# Redesigning a minibinder for a ClpS core domain protein

The target is an adaptor protein ClpS core domain-containing protein from the PVC group.

Target sequence: MNEHDSSKPNKANPPTVQTGSVAPRIKQLPQTQPPGLLPPWRVILHNDDKNDIEDVVRIIRRLTPLNQEESIARTLEAHKTGVSLLLVTHQERAELYVEQFQSCGLTVTAEADA

Starting binder sequence: QSPKAKQRRTLRRLKARLERAVAYYRRRRRRRRRRRRGGGGDDDDEADDDIYFRASVFYMRVRDLIDEVDSDDEVPLEEFAALLAAVRALFA

Structure prediction before any mutation:
Amino acid sequence: MNEHDSSKPNKANPPTVQTGSVAPRIKQLPQTQPPGLLPPWRVILHNDDKNDIEDVVRIIRRLTPLNQEESIARTLEAHKTGVSLLLVTHQERAELYVEQFQSCGLTVTAEADA
Amino acid sequence: QSPKAKQRRTLRRLKARLERAVAYYRRRRRRRRRRRRGGGGDDDDEADDDIYFRASVFYMRVRDLIDEVDSDDEVPLEEFAALLAAVRALFA
């Protein structure tokens, strides 16, 4: 004795993604471990009067992923305020940046972001 | 005399003028670094450094615009006119 099942509400099914991208692919590794948190370290450029501005811009572009306009902005900020934040990374990479910039004659420091 | 050829000629002339200005103020800045005590006022040194930084930035931007013209990329007229006016104001 089945009447119409009009009293059955439609289940709230989310729309099915038709690409099959919801399932992990064999090419992708499972993410079974939580990612580690690395404390952030700031890499800071200090103003200097000994290097030509074009050289400072070129060195920033060579050592970092910053483009020309970003490198110019950091250089001018250091000139105007005394310091400029170049980038944030983990401690080991930040310390490497300090060594790389020092070898080029620039004053760069690294400090923990608290 | 196409508009692009005129732009290129103007940019090359501007680059040469900026290059001379940068070289001039760079030499003055280098001399100040080597002196222990200058007889001039600090306001003149700060003004020279400001001109040096602005001229250097404009030089780098003009050089990039010349590279765009050389590669047959379109140079936006507003960007070209704004840069030209800014550089002319620097030398006024």

Every structure here, and every gain, loss or tie in binding, comes from computation rather than measurement.

## Arg61Leu

The starting design is our first template, and its Arg61 forms a salt bridge with the target's Glu69. Is there any binding benefit from Arg61Leu?

None: it is a predicted liability, and the binder has no dependable placement on the target. Leucine cannot pair with Glu69, which may be the cost. Arg61 stays.

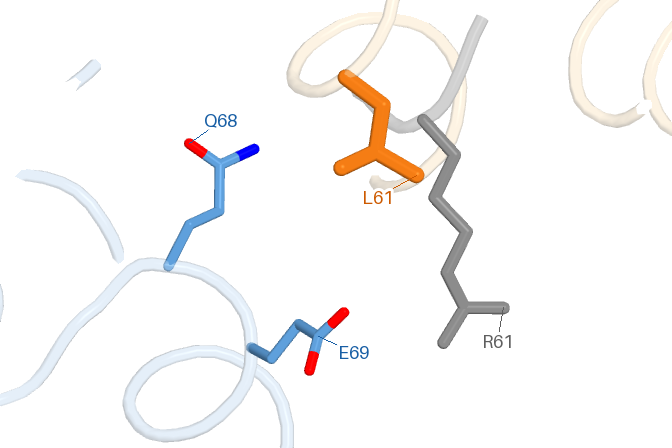
Arg61Leu near the target's Gln68 and Glu69, with the old side chain in gray, the new one in orange and target residues in blue. The close-ups each come from a single predicted structure, whose polar contacts are dashed; the description keeps to bonds found in a majority of the models.

## Phe53Gln

The binder's Phe53, on its second helix, rests against the target's Ile53, Leu76 and His79. Which way does affinity move with Phe53Gln?

Sharply downward in the prediction, with no clear binding arrangement. A polar amide is probably a poor replacement for a ring on this largely hydrophobic patch. Phe53 stays.

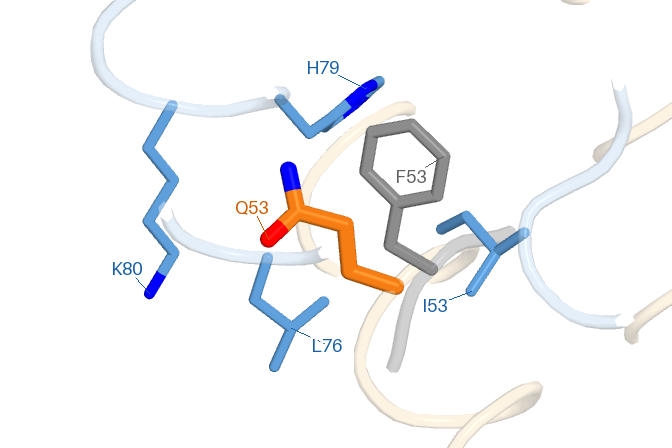
Phe53Gln with the target's Ile53, Leu76, His79 and Lys80.

## Met60Leu

The binder's Met60 lies against the target's Glu54, Val57 and Ile72. What's the likely effect of Met60Leu?

A large predicted loss, and the docking becomes uncertain. Shorter, branched leucine may not fill the same space with these neighbors around it. The template is unchanged.

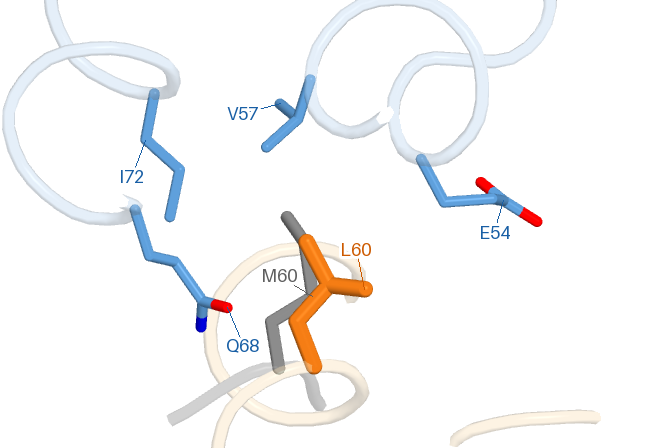
Met60Leu with the target's Glu54, Val57, Gln68 and Ile72.

## Asp64Val

The binder's Asp64 hydrogen-bonds to the target's Gln68. Does binding benefit from Asp64Val?

Yes, a benefit is predicted. Valine only grazes Gln68, so new contacts hardly explain it; removing a negative charge near the target's Glu69 may help. This design becomes the template.

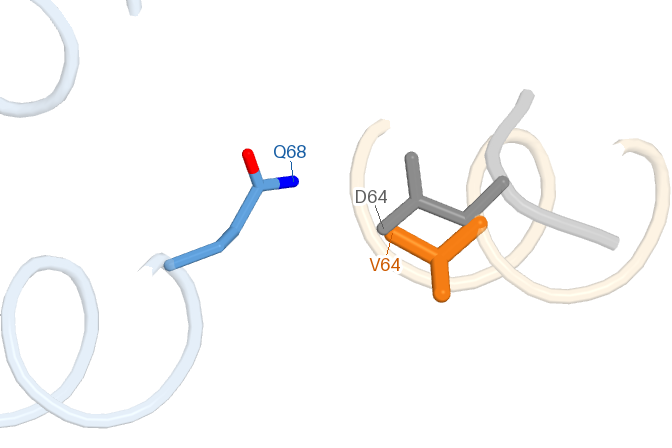
Asp64Val beside the target's Gln68.

## Val57Phe and Arg61Met

The binder's Val57 touches the target's Ile72, while Arg61 pairs with the target's Glu69. Where does affinity go with Val57Phe and Arg61Met?

Far down, by the prediction, and the complex cannot be placed reliably. The lost charge pair or a ring crowding the binder's Met60 could be responsible, but this design cannot separate them. Neither substitution is kept.

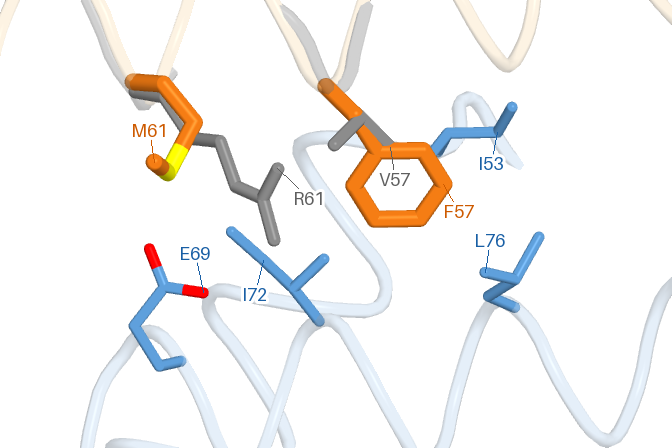
Val57Phe and Arg61Met laid onto the template's pose, with the target's Ile53, Glu69, Ile72 and Leu76.

## Asp50Glu, Val57Phe and Met60Leu

The binder's Asp50 has no steady target contact. Its Val57 touches the target's Ile72, and its Met60 touches the target's Glu54, Val57 and Ile72. What should we expect from Asp50Glu, Val57Phe and Met60Leu together?

A predicted gain. Phe57 spreads across the target's Ile53, Thr75, Leu76 and His79, Leu60 touches Ile72, and Glu50 stays unengaged. The binder's Arg26 and Arg29 lose salt bridges, and its Glu68 now sits near the like-charged target Glu69.

Leu60 was harmful alone, so it may work here because it complements a larger residue about a helical turn away. All three substitutions enter the template.

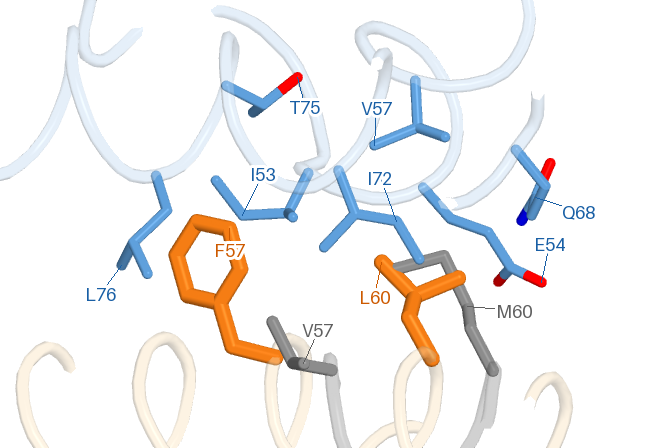
Met60Leu and Val57Phe with target residues including Ile53, Ile72, Thr75 and Leu76.

## Asp48Glu and Phe57Val

The binder's Asp48 makes no lasting contact, whereas Phe57 covers the target's Ile53, Thr75, Leu76 and His79. Is anything gained from Asp48Glu and Phe57Val?

No, the pair is a serious predicted liability. Glu48 stays off the target and Val57 reaches only Ile72. Polar contacts gained elsewhere do not compensate. Losing the ring is the likelier cause, echoing the earlier result for Leu60 beside Val57. The template stands.

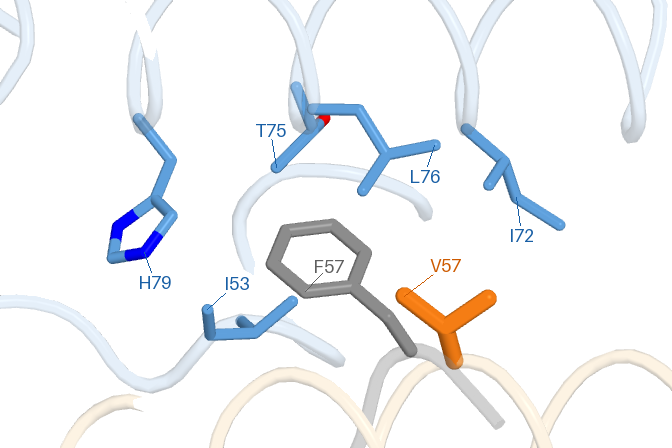
Phe57Val with the target's Ile53, Ile72, Thr75, Leu76 and His79.

## Tyr52Arg and Arg63Lys

The binder's Tyr52 leans on the target's Ile53 and hydrogen-bonds to its backbone. The binder's Arg63 forms a salt bridge with the target's Glu54. Which way do Tyr52Arg and Arg63Lys move affinity?

Steeply downward in the model, with no trustworthy arrangement. Lysine preserves the charge, so replacing tyrosine looks more disruptive, though neither substitution is isolated. Both are dropped.

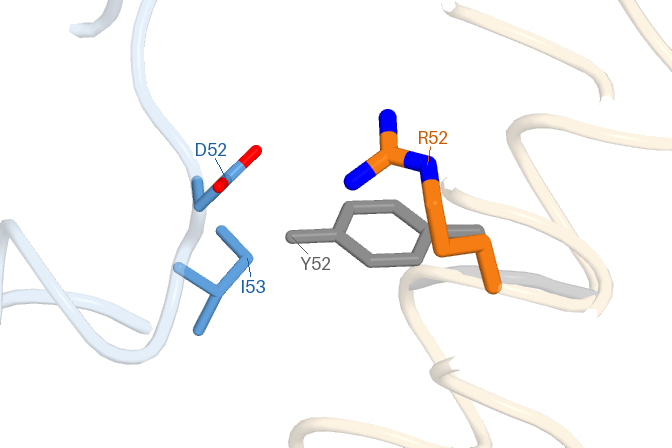
Tyr52Arg laid onto the template's pose, with the target's Asp52 and Ile53.

## Arg61Met

In the current template, the binder's Arg61 just brushes the target's Ile72. What is Arg61Met likely to do alone?

Lower the predicted affinity. Met61 settles against Ile72, while the binder's Tyr52 trades its packing on the target's Ile53 for a hydrogen bond to Asp52. The contacts give no clear explanation, though positive charge near the target's Glu69 may help even without a salt bridge. Arg61 stays.

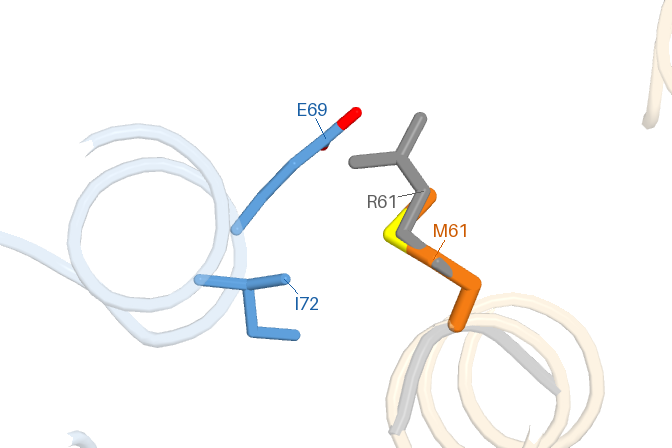
Arg61Met with the target's Glu69 and Ile72, the old binder laid onto the new pose.

## Tyr52Phe

The binder's Tyr52 both touches the target's Ile53 and hydrogen-bonds to its backbone. Any benefit from Tyr52Phe?

None: predicted binding is far weaker, and the binder's position is unresolved. Only the hydroxyl is removed, which suggests that its hydrogen bond helps seat the helix. Tyr52 stays.

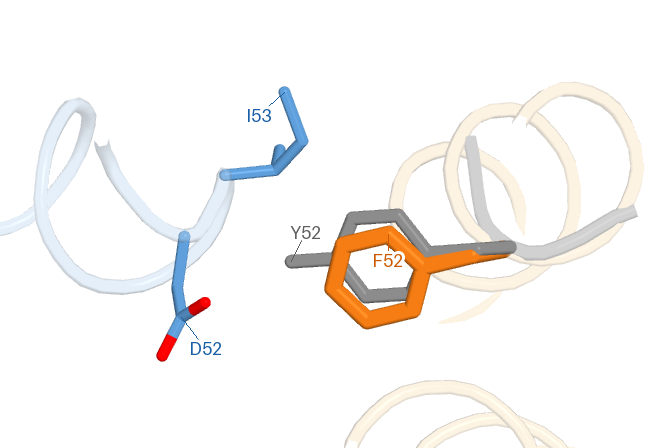
Tyr52Phe laid onto the template's pose, with the target's Asp52 and Ile53.

## Ser56Val

The binder's small Ser56 sits against the target's Ile53. In which direction does Ser56Val take affinity?

Strongly downward, as computed. The binder shifts, Val56 meets the target's Glu54 instead, and Phe57 loses touch with the target's Ile53 and Thr75. There seems to be too little room for a branched side chain, so Ser56 stays.

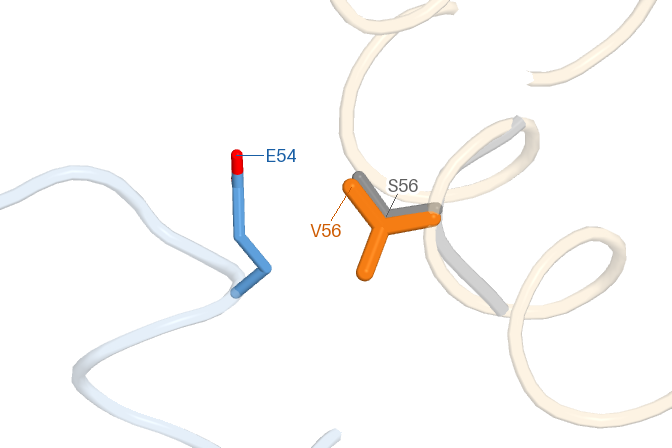
Ser56Val with the target's Glu54, the old binder laid onto the new pose.

## Tyr52Phe and Phe57Tyr

The binder's Tyr52 bonds to the backbone of the target's Ile53, and Phe57 covers the patch from Ile53 to His79. What's the likely result of Tyr52Phe with Phe57Tyr?

A large predicted loss, without a well-defined complex. Tyr52Phe does this by itself, so we learn only that Tyr57 does not rescue it. The template is unchanged.

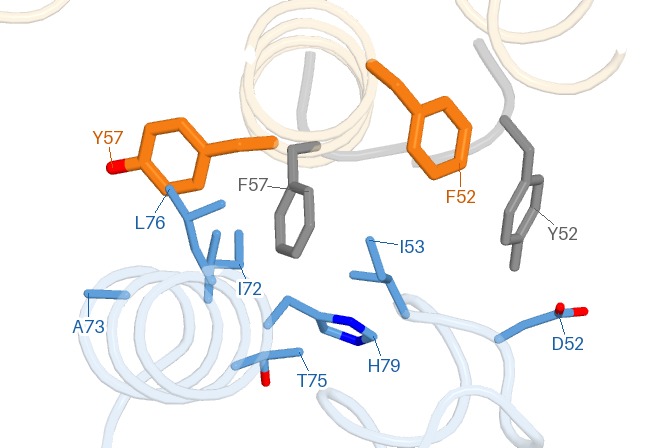
Phe57Tyr and Tyr52Phe with target residues including Asp52, Ile53, Leu76 and His79.

## Leu60Phe

The binder's Leu60 touches the target's Ile72. Does Leu60Phe bring a binding benefit?

No, it carries a heavy predicted cost. Phe60 reaches the target's Glu54, Val57 and Ile72, but the binder's Phe57 leaves His79 and picks up Ile72. The added ring may push its neighbor out of a better position. Leu60 stays.

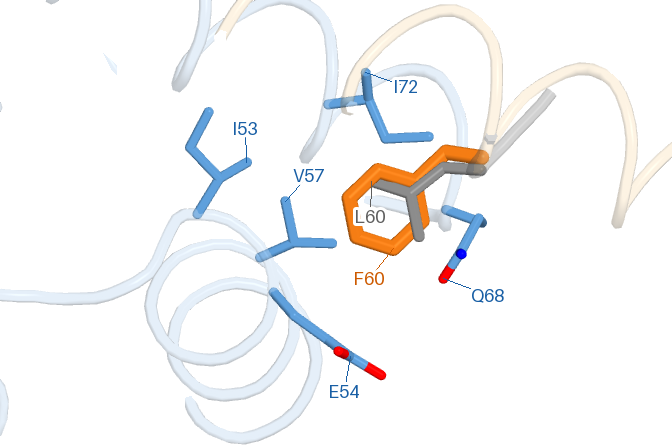
Leu60Phe with target residues including Glu54, Val57 and Ile72, the old binder laid onto the new pose.

## Ser56Glu and Tyr59Arg

The binder's Ser56 touches the target's Ile53, and Tyr59 lies along the target's Glu54. How does affinity move with Ser56Glu and Tyr59Arg?

Far downward in the prediction. Arg59 forms a salt bridge with Glu54, but the binder docks differently, with Glu56 against the target's Leu76. As with valine, extra bulk at 56 may be the problem, although Arg59 could contribute. Neither is kept.

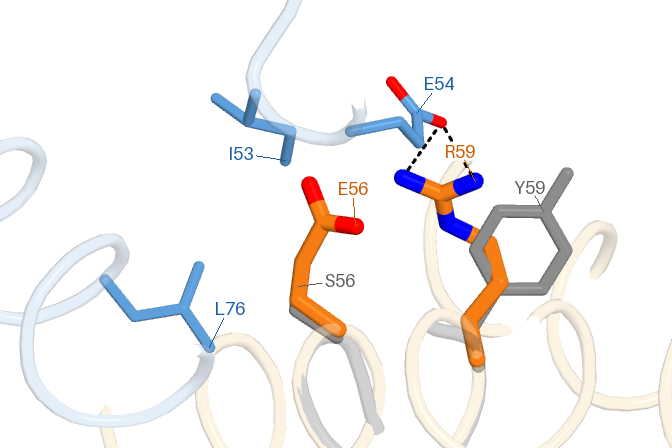
Ser56Glu and Tyr59Arg with the target's Ile53, Glu54 and Leu76, the old binder laid onto the new pose.

## Arg30Asn, Leu60Phe and Glu68Trp

Arg30, on the binder's first helix, pairs with the target's Asp52. The binder's Leu60 touches the target's Ile72, and its Glu68 lies near the target's Glu69. What should come of Arg30Asn, Leu60Phe and Glu68Trp?

A large expected loss, with no convincing placement. Phe60 is already very costly alone, so the other two are hard to judge. The template stands.

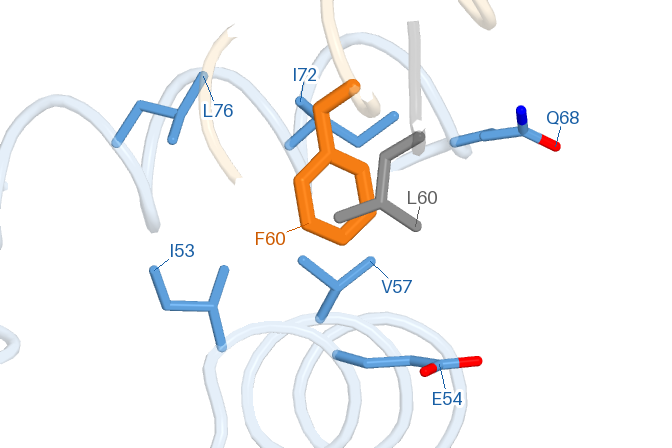
Leu60Phe with target residues including Ile53, Glu54, Val57 and Ile72.

## Gln1Met, Asp45Glu and Arg54Met

The binder's Gln1 is in a loop at the chain's start, and Asp45 and Arg54 are on its second helix. None contacts the target steadily. Is there a benefit from Gln1Met, Asp45Glu and Arg54Met?

Yes, a predicted one. Only Met54 reaches the target, at Leu76, so extended hydrophobic packing is a plausible but unisolated cause. The binder's Glu50 and Tyr52 also gain hydrogen bonds to the target's His79 and Asp52, respectively, while its Arg26 and Arg33 lose contacts. All three substitutions join the template.

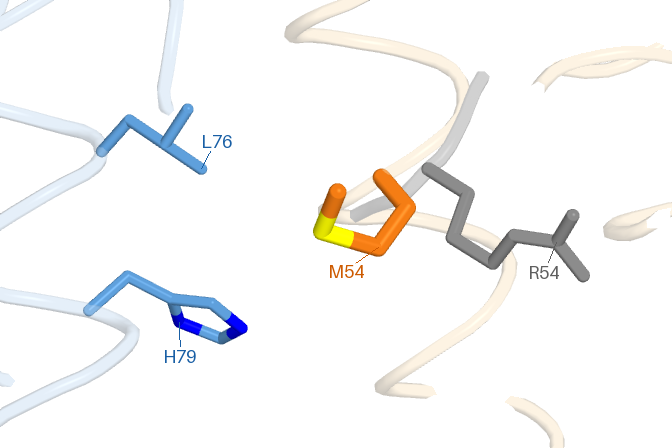
Arg54Met with the target's Leu76 and His79.

## Arg61Trp and Glu68Arg

In this template, the binder's Arg61 forms a salt bridge with the target's Glu69, and the binder's Glu68 sits close to that same acid. Which way does affinity go with Arg61Trp and Glu68Arg?

Upward, the model predicts. Trp61 lies across the target's Glu69 and Ile72, and Arg68 takes over the salt bridge. Leucine and methionine at 61 removed a positive charge with no replacement. Here the charge moves and replaces a repulsive one, which may free position 61 for packing. The pair is carried forward.

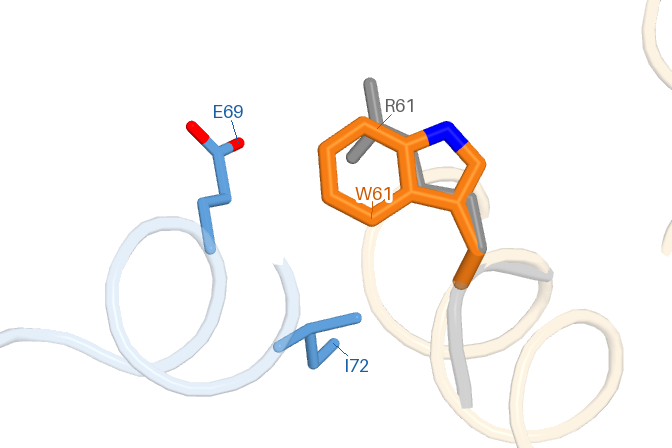
Arg61Trp with the target's Glu69 and Ile72.

## Arg26Phe

The binder's Arg26, on the first helix, only skims the target's Asp52 and Glu54. What's the likely effect of Arg26Phe?

A large predicted loss. Phe26 hardly meets Asp52, the binder's Arg30 loses its salt bridge there, and its Tyr59 comes away from Glu54. Arginine may suit this acidic patch and support neighboring contacts despite touching little itself. Arg26 stays.

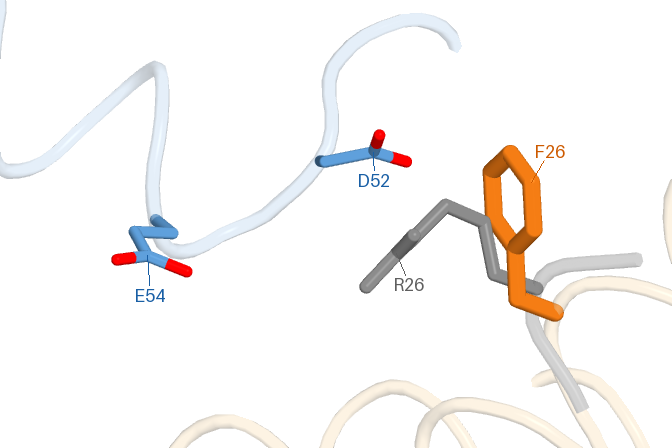
Arg26Phe with the target's Asp52 and Glu54.

## Ala23Arg

The binder's Ala23, also on the first helix, has no steady target contact. Any benefit from Ala23Arg?

No real benefit or harm is predicted. Arg23 makes no lasting contact either, which probably explains the tie. The template keeps Ala23.

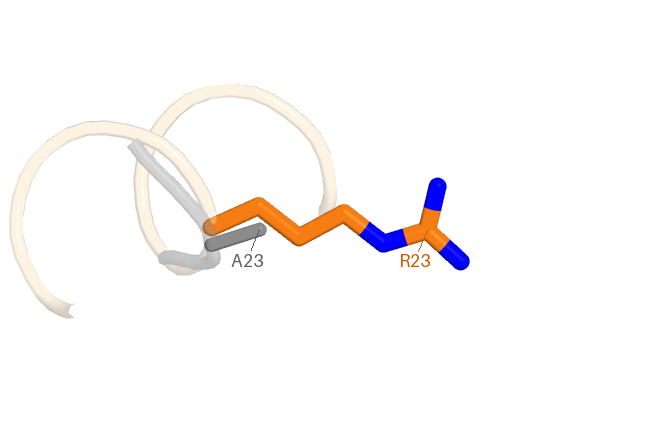
Ala23Arg, with no target residue close enough to be drawn.

## What this target wants

The best design is the template that gained Arg61Trp and Glu68Arg. It also carries Gln1Met, Asp45Glu, Asp50Glu, Arg54Met, Val57Phe, Met60Leu and Asp64Val. It is predicted to bind far better than the start, with a confidently modelled interface.

Final binder sequence: MSPKAKQRRTLRRLKARLERAVAYYRRRRRRRRRRRRGGGGDDDEEADDEIYFMASFFYLWVRVLIDRVDSDDEVPLEEFAALLAAVRALFA

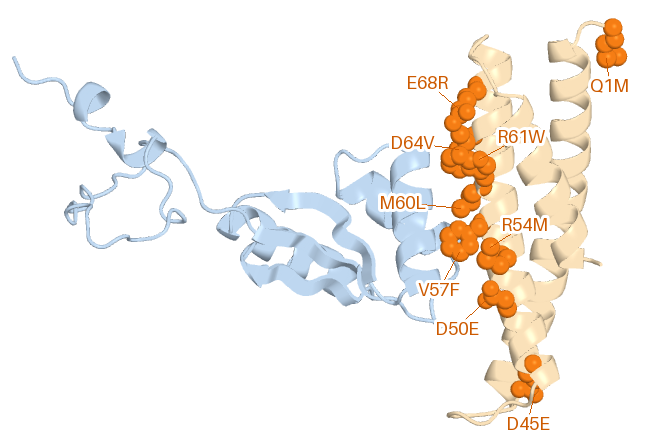
The final complex, with the target in pale blue, the binder in pale orange and side chains that differ from the start as orange spheres.

The predictions favor a hydrophobic face on the binder's second helix. Phe53 and Phe57 cover the target's Ile53 and His79, with Phe57 also reaching Thr75 and Leu76. The binder's Met54 extends this face to the target's Leu76 and Lys80, Leu60 and Trp61 meet Ile72, and Val64 rests on Gln68 and Glu69. Sizes seem to need matching: Leu60 is favored alongside Phe57, and position 56 does best as a small serine.

Around that face, the predictions favor positive charge against the target's acids: the binder's Arg29 and Arg30 at Asp52, with Arg26 nearby, Arg63 at Glu54 and Arg68 at Glu69. The binder's Tyr52 should keep its hydroxyl, which finally bonds to the target's Asp52.

They disfavor glutamine at binder position 53, extra bulk at 56, phenylalanine at 26 or 60, and removing Arg61 without supplying another positive charge near the target's Glu69.